# Design review: a minibinder against Hymenobacter YggL

The binder covers two neighboring surfaces of the 50S ribosome-binding protein YggL from Hymenobacter. One is the N-terminal helical segment, rich in lysine and arginine with leucines between them. The other is a β-sheet face bearing aromatic and aliphatic side chains, bordered by loops.

Target sequence: MKKRLRKKLRLREFKTRQWWMNCKFHPGLTEGRADEVKEIFSAFANAQGLFVFRAGSAEGYAFILDGSQHYKTPTEEQRLILTSFLQSLPEVASIEDKGLGYL

Starting minibinder, 94 residues: SKKKKDIVLDLDAIMKELKGEKGPEPLEVEINVGDEIFLRDSDGDLIPIEVLDQAYDKNRNYLIILVTDVDADEDEPDFILLKVPSKFVKKLLQ

Predicted starting complex, target first:
């Protein structure tokens, strides 16, 4: 399957690159606790000027981070700070930084 | 749980509102996490999408939704962020 959503919205000239990372949790995490982890991470990211969205389950999330201002891409410093914070959480088993991409 | 809805988000109408351009008053749509709805692209094609996550922006001018193409391969996810002006979103009354 081609990635038709990304291609269609790319033609609309969205200029903010999203930062994408996969986060796996330790086995046995409840959905409720996973939701709490997302909220904790989101609060920290919001303080850095980023929105956090998630896809996945208590086994792990794909986190997608977007800049809060038009034409602002997450900086390398922000990515390092946020990755370190997320890795410090006891629920997090591993993180794979997928890098920056466009809509 | 997933819920299929006969709801269409019109990409051109959304983009006009984001640019501050005047257009017809939009019909409000109900958007919830787990919904399967449609995105009408600029070519007029309907793309079935699932709403995976959502949040209002700081000033509640926009509902930002994370959506995926329901036909996308799980190994090659096709996620996008779509900013939907709050005026397009029907408030739940229950």
């Amino acid at each position: 399957m081609k990635k038709r959503l990304r291609k269609k919205l790319r033609l609309r000239e969205f200029k903010t690159r999203q930062w994408w990372m996969n986060c796996k949790f330790h086995p046995g995490l409840t959905e409720g606790r996973a939701d709490e982890v997302k909220e904790i991470f989101s609060a920290f990211a919001n303080a850095q000027g980023l929105f956090v969205f998630r896809a996945g389950s208590a086994e792990g999330y794909a986190f997608i981070l977007d800049g809060s201002q038009h034409y602002k891409t997450p900086t390398e410093e922000q990515r390092l700070i946020l990755t370190s914070f997320l890795q410090s959480l006891p629920e997090v088993a591993s993180i794979e930084d997928k890098g920056l991409g466009y809509l | 749980s997933k819920k299929k809805k006969d709801i269409v988000l019109d990409l051109d109408a959304i983009m006009k509102e984001l640019k501050g351009e005047k257009g017809p008053e939009p019909l409000e749509v109900e958007i919830n996490v787990g919904d399967e709805i449609f995105l009408r692209d600029s070519d007029g094609d309907l793309i079935p999408i699932e709403v995976l996550d959502q949040a209002y922006d700081k000033n509640r001018n926009y509902l930002i939704i994370l959506v995926t193409d329901v036909d996308a391969d799980e190994d090659e996810p096709d996620f996008i962020l779509l900013k939907v002006p709050s005026k397009f979103v029907k408030k739940l009354l229950q």

Every structure and binding effect here is a computed estimate, and none has been measured. Each candidate is built on, and compared with, the working design, the best one so far.

## The basic helix and the aromatic face

The predicted binding call for Asp69Glu is a gain. In the binder's fourth strand, Asp69 forms a salt bridge with target Arg4 and packs against target Leu5. Glu69 keeps only the packing in this model, while binder Leu39 and Asp57 pick up target Leu9 and Phe51 and a few other contacts lapse. The longer side chain may let the binder settle differently, since its own contacts do not explain the gain. Glu69 joins the working design.

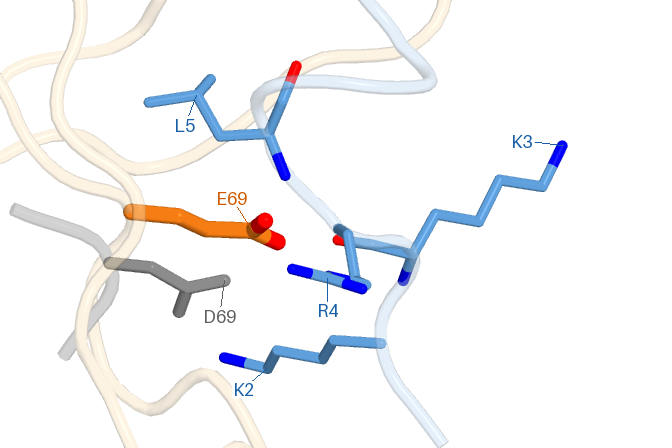
Asp69Glu beside target Lys2, Lys3, Arg4 and Leu5, with the old side chain gray, the new one orange and target residues blue. Throughout, dashed lines are the polar contacts of just the one model drawn; some don't hold up in repeat predictions, and the text doesn't count them.

Carrying Ala55Val+Asn59Lys, the binder is predicted to bind more strongly than the working design. Valine in the third strand meets target Phe51 and Phe53, as alanine does, and its extra methyl groups plausibly fill that greasy surface better. Loop position 59 has no steady contact in either form. Binder Leu52, Arg60 and Glu76 also gain contacts. Both substitutions are carried forward, their shares of the credit unknown.

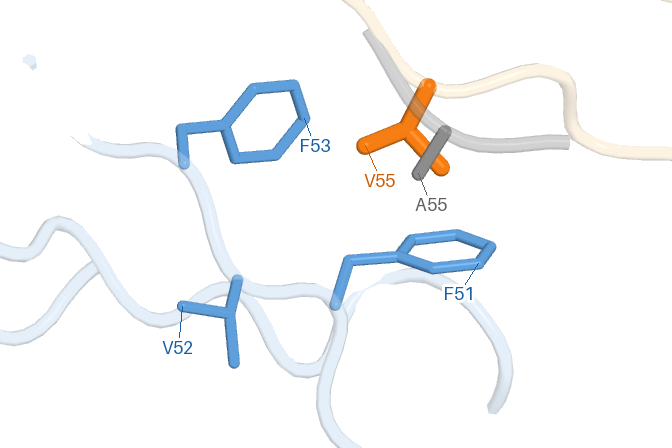
Ala55Val beside target Phe51, Val52 and Phe53.

## The fifth strand and the interface margins

Leu81Phe+Lys83Phe appears, in the prediction, to impair binding severely. In the working design's fifth strand, Leu81 sits against target Gln18, Phe53 and Asp66, and Lys83 against target Phe14. The candidate cannot be placed reliably on the target, so its contacts are unknown. A ring may crowd the space that Leu81 fills, though the pair does not isolate this. Neither substitution is kept.

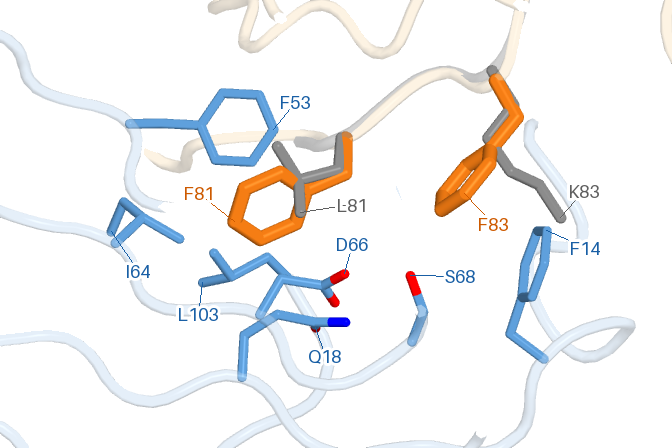
Leu81Phe+Lys83Phe laid onto the earlier pose, near target Phe14, Gln18, Phe53 and Asp66.

The Asp41His+Lys83Ile variant is a drop, with far worse predicted binding. Asp41, in the binder's second strand, makes a salt bridge with target Lys8 that a mostly neutral histidine would not replace. Isoleucine puts a short, branched side chain where Lys83 reaches target Phe14. No dependable pose emerges, and either change could be responsible.

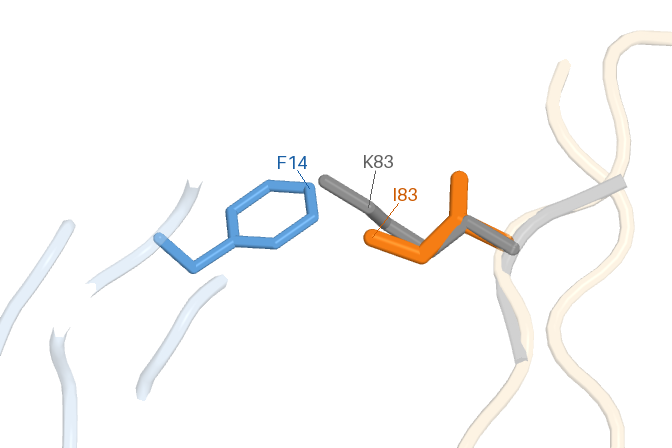
Lys83Ile laid onto the earlier pose, beside target Phe14.

For Lys19Tyr, the computed call is a loss. This position in the binder's first helix only grazes target Glu13, with either side chain. Binder Leu39, Leu52 and Glu76 lose packing elsewhere, for reasons the local contacts leave unclear. Lys19 stays.

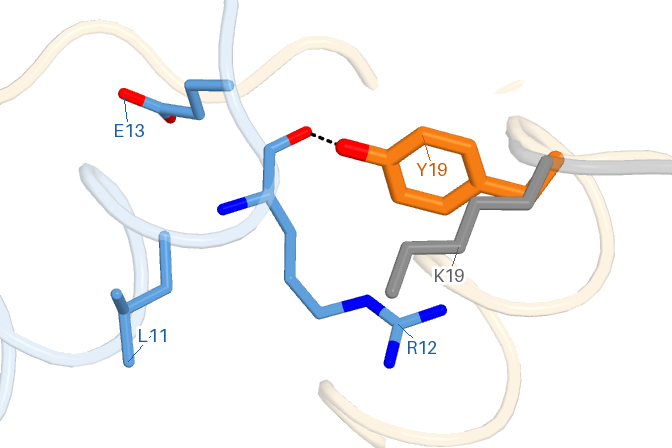
Lys19Tyr near target Leu11, Arg12 and Glu13.

With Asp57Tyr+Glu76Lys, the binder is expected to be far weaker than the working design. Third-strand Asp57 rests on target Phe51, while loop residue Glu76 packs against target Trp20 and pairs with target Lys98. The candidate has no trustworthy pose and is discarded. Lysine facing Lys98 could turn attraction into repulsion, and tyrosine may also be too bulky at 57.

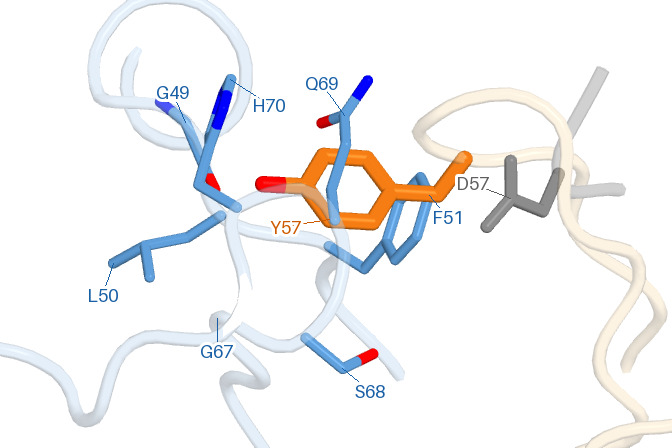
Asp57Tyr laid onto the earlier pose, near target Phe51, Ser68, Gln69 and His70.

Leu82Ala appears to impair predicted binding severely. Binder Leu82 only brushes target Leu9, yet the alanine version finds no convincing pose. So light a contact hardly explains the loss, and the leucine may instead support the binder's own fold around the fifth strand. It is retained.

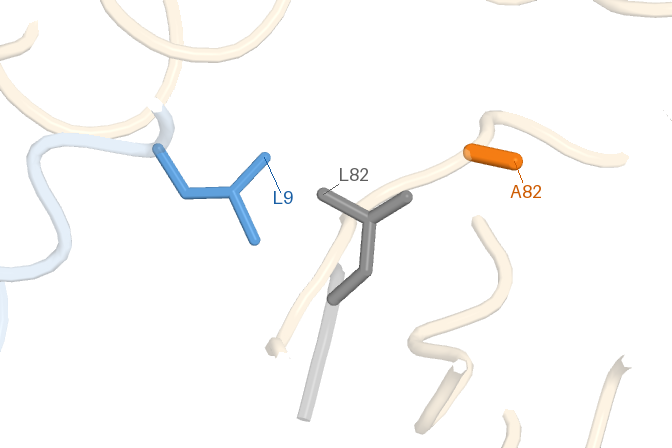
Leu82Ala laid onto the earlier pose, beside target Leu9.

## The acidic loop and its neighbors

The Glu74Lys+Asp78Thr variant shows no real gain or loss in modelled binding. In the loop before the binder's fifth strand, Glu74 touches target Lys2 and Asp78 forms a salt bridge with target Arg6. Lys74 has no steady partner, Thr78 scarcely reaches Arg6, and binder Phe79 loses its backbone hydrogen bond to that arginine. These polar contacts seem dispensable in this combination, perhaps because water competes for them. The working design is unchanged.

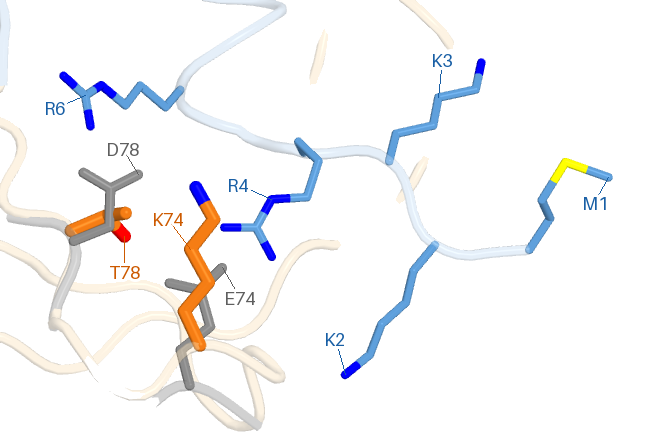
Glu74Lys+Asp78Thr near target Lys2, Lys3, Arg4 and Arg6.

The predicted call for Glu76Val+Phe79Tyr, in the same loop, is a loss. Val76 gives up glutamate's contacts with target Trp20 and Lys98. Phe79 nestles among target Trp20, Ala55, Ala62 and Ile64, whereas tyrosine keeps only the first two and loses the backbone bond to target Arg6. A hydroxyl may suit this nonpolar patch poorly, though the missing salt bridge could matter as much. Both substitutions are dropped.

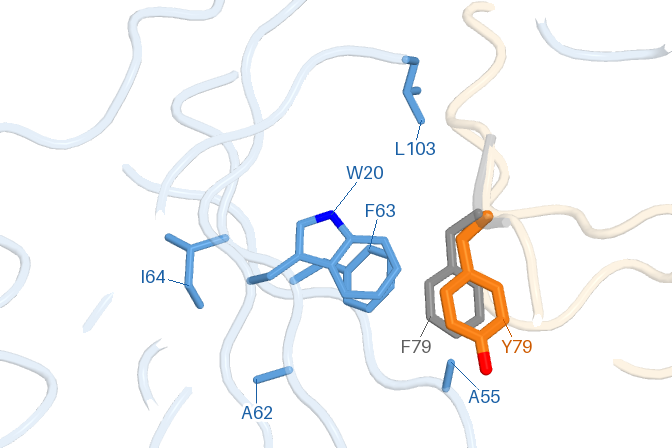
Phe79Tyr among target Trp20, Ala55, Ala62 and Ile64.

Carrying Glu69Leu, the binder is probably weaker than the working design, by prediction. Glu69 does form a salt bridge with target Arg4 in the current model. Leucine touches target Met1 instead, and the pose shifts: binder Asp45 trades target Lys8 for Lys2, and binder Leu52 leaves target Ala55. An acid here may help align the basic helix, so Glu69 stays.

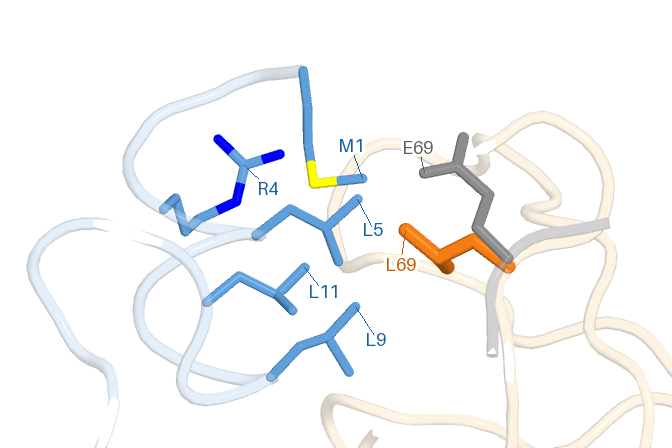
Glu69Leu near target Met1, Arg4, Leu5 and Leu9.

## Around the target's N-terminal segment and sheet

Lys19Tyr+Ala72Phe appears to have little effect on predicted binding. Where Lys19 only grazes target Glu13, Tyr19 now hydrogen-bonds to the backbone of target Arg12 and Glu13 and packs against Arg12. Binder Ala72 just reaches target Lys2, while Phe72 lies against target Arg4. Since Tyr19 alone is a predicted loss, Phe72 may compensate for it, but the added contacts bring no net advantage and neither is adopted.

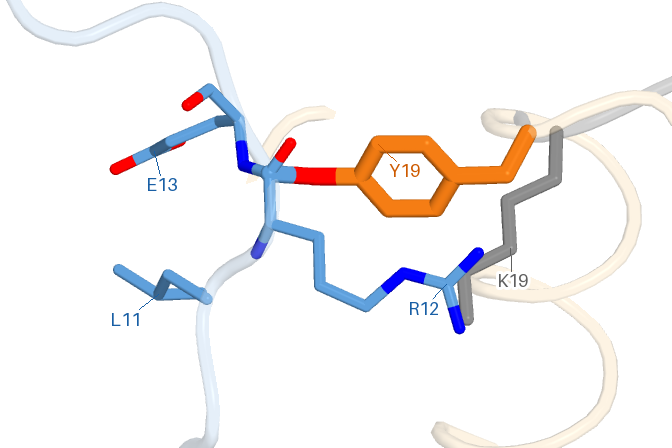
Lys19Tyr near target Leu11, Arg12 and Glu13.

The Glu69Trp+Leu81Ile variant is a drop, computed to bind far worse. Tryptophan exchanges the salt bridge to target Arg4 for broad packing on target Lys2, Leu5, Arg6 and Leu9. Ile81 keeps target Gln18 and Phe53 but swaps Asp66 for Leu103, and binder Glu76 loses target Trp20 and Lys98. The result fits a preference for an acid at 69, although isoleucine's branching may contribute.

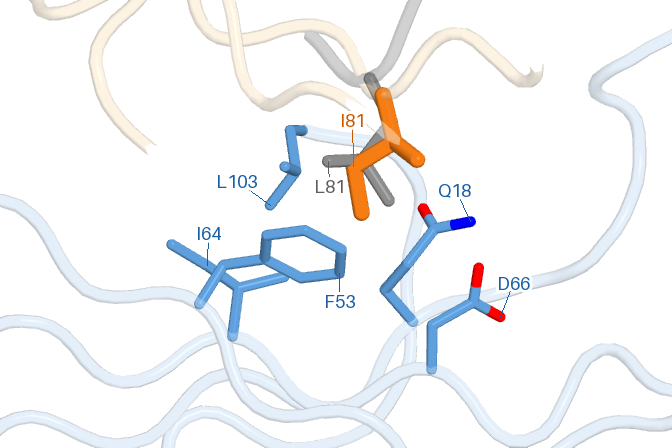
Leu81Ile among target Gln18, Phe53, Ile64, Asp66 and Leu103.

The computed binding call for Ser42Ile+Lys83Phe is a gain. Binder loop residue Ser42 has no steady contact, whereas isoleucine packs against target Lys8, presumably along its hydrocarbon stem. Position 83 moves from target Phe14 to Ser68, and binder Asp57 and Arg60 form new hydrogen bonds with target Gln69 and Ser68, respectively. Both substitutions enter the working design, with neither isolated as the cause. Phe83 is tolerated here, which points to Phe81 as the likelier problem in Leu81Phe+Lys83Phe.

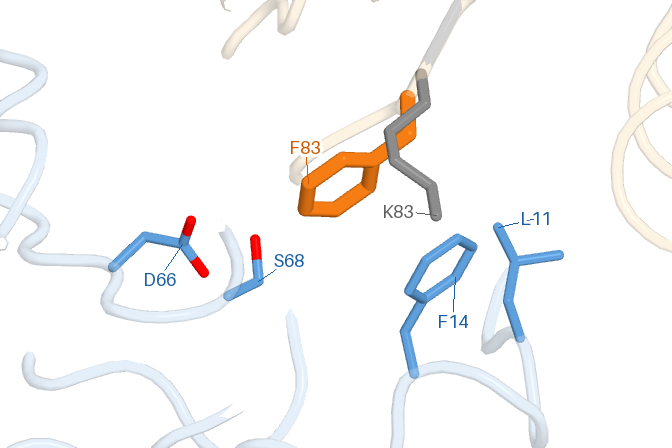
Lys83Phe near target Leu11, Phe14, Asp66 and Ser68.

With Glu74Asp+Asp78Ile, the binder is predicted to be much weaker than the working design. The shorter Asp74 leaves target Lys2 and only skims Arg4, and Ile78 packs on target Arg6 in place of the salt bridge. Binder Asp57 and Lys59 also let go of target Gln69. The earlier Thr78 candidate loses the same bridge without penalty, so a larger, nonpolar side chain in this loop is a likelier cause than charge alone, though Asp74 may share the blame. The pair is dropped.

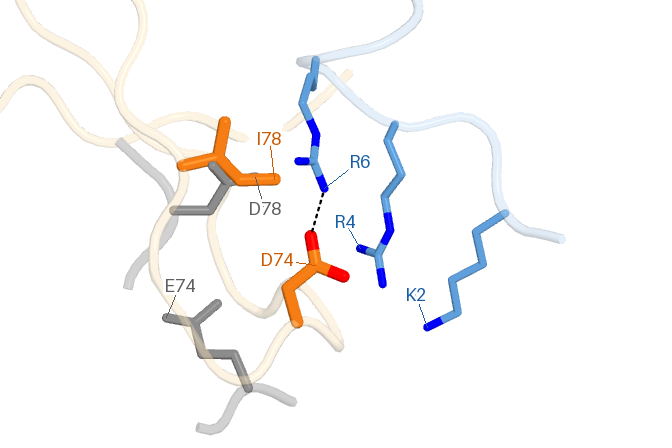
Glu74Asp+Asp78Ile near target Lys2, Arg4 and Arg6.

Gln54Arg+Phe83Tyr appears to leave modelled binding about the same. Third-strand position 54 makes only glancing contact with target Phe53, before and after. Tyr83 keeps the packing on target Ser68, adds Phe14, and hydrogen-bonds to Asp66 and Ser68, while binder Asp57 loses its bond to target Gln69. The new bonds may merely replace bonds to water. Neither substitution is taken up.

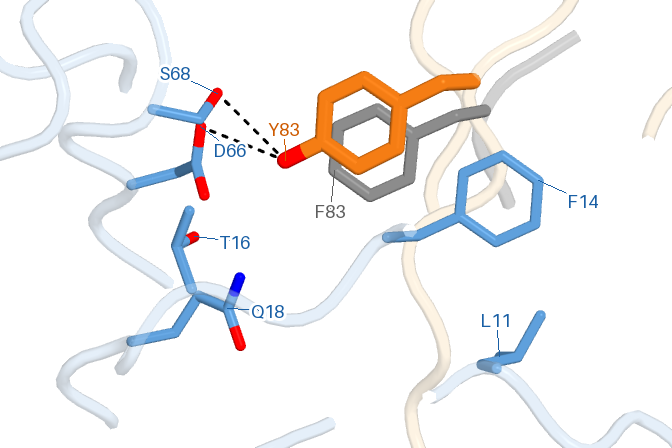
Phe83Tyr near target Phe14, Asp66 and Ser68.

The Ile47Phe variant is a drop, with a large predicted loss of binding. In the binder's third strand, Ile47 packs on target Leu5, and the ring spreads across target Arg4, Leu5 and Lys8. Meanwhile binder Leu52, Asp53 and Asp57 lose contacts with target Ala55, Arg54 and Gln69. Extra bulk against the helix may lever the binder away from the sheet, so Ile47 stays.

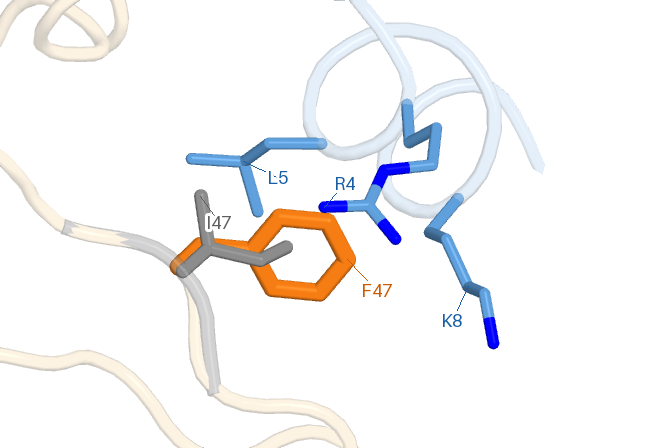
Ile47Phe beside target Arg4, Leu5 and Lys8, with the old binder laid onto the new pose.

## The whole interface

The best design carries Ser42Ile, Ala55Val, Asn59Lys, Asp69Glu and Lys83Phe. It is predicted to bind far better than the starting design, with a confidently modelled interface.

Final sequence: SKKKKDIVLDLDAIMKELKGEKGPEPLEVEINVGDEIFLRDIDGDLIPIEVLDQVYDKKRNYLIILVTEVDADEDEPDFILLFVPSKFVKKLLQ

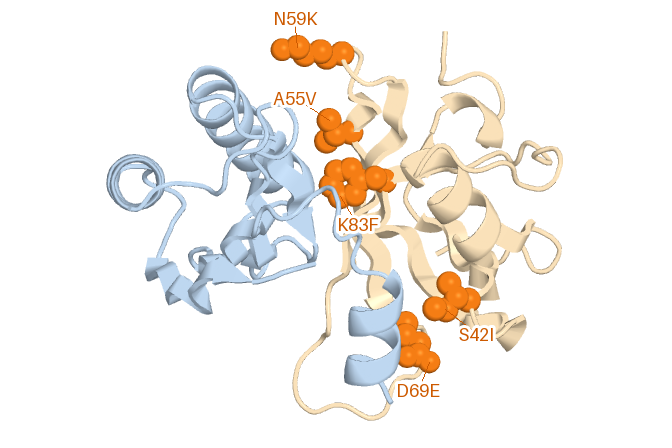
The final complex, with the target pale blue, the binder pale orange and side chains that differ from the start as orange spheres.

The predictions favor closely fitted nonpolar side chains on both target surfaces. On the sheet, binder Val55, Ile64, Leu66 and Leu81 surround target Phe53, with the first two also covering Phe51, and binder Phe79 lies against target Trp20. On the helix, binder Ile47 and Ile80 cover target Leu5, while binder Leu11, Leu39 and Leu82 cover target Leu9. Binder Ile42 against target Lys8, and either Phe or Tyr at 83 against target Ser68, also suit the models.

Around this core, the predictions favor acids facing the target's positive charges: binder Asp43 at Lys8, Asp53 at Lys38 and Glu76 at Lys98. Glutamate is the preferred residue of those tried at binder position 69, although its bridge to target Arg4 comes and goes. Binder Asp57 and Arg60 supply hydrogen bonds to the target's Ser68–Gln69 loop.

The clearest things to avoid, each a predicted loss on its own, are phenylalanine at binder position 47, alanine at 82, leucine at 69 and tyrosine at 19. Paired substitutions also counsel caution about replacing Asp41, Asp57, Glu76, Phe79 or Leu81, or putting isoleucine at 78. Extra local contacts are a poor guide here, and the predictions favor side chains that let the binder sit on helix and sheet together.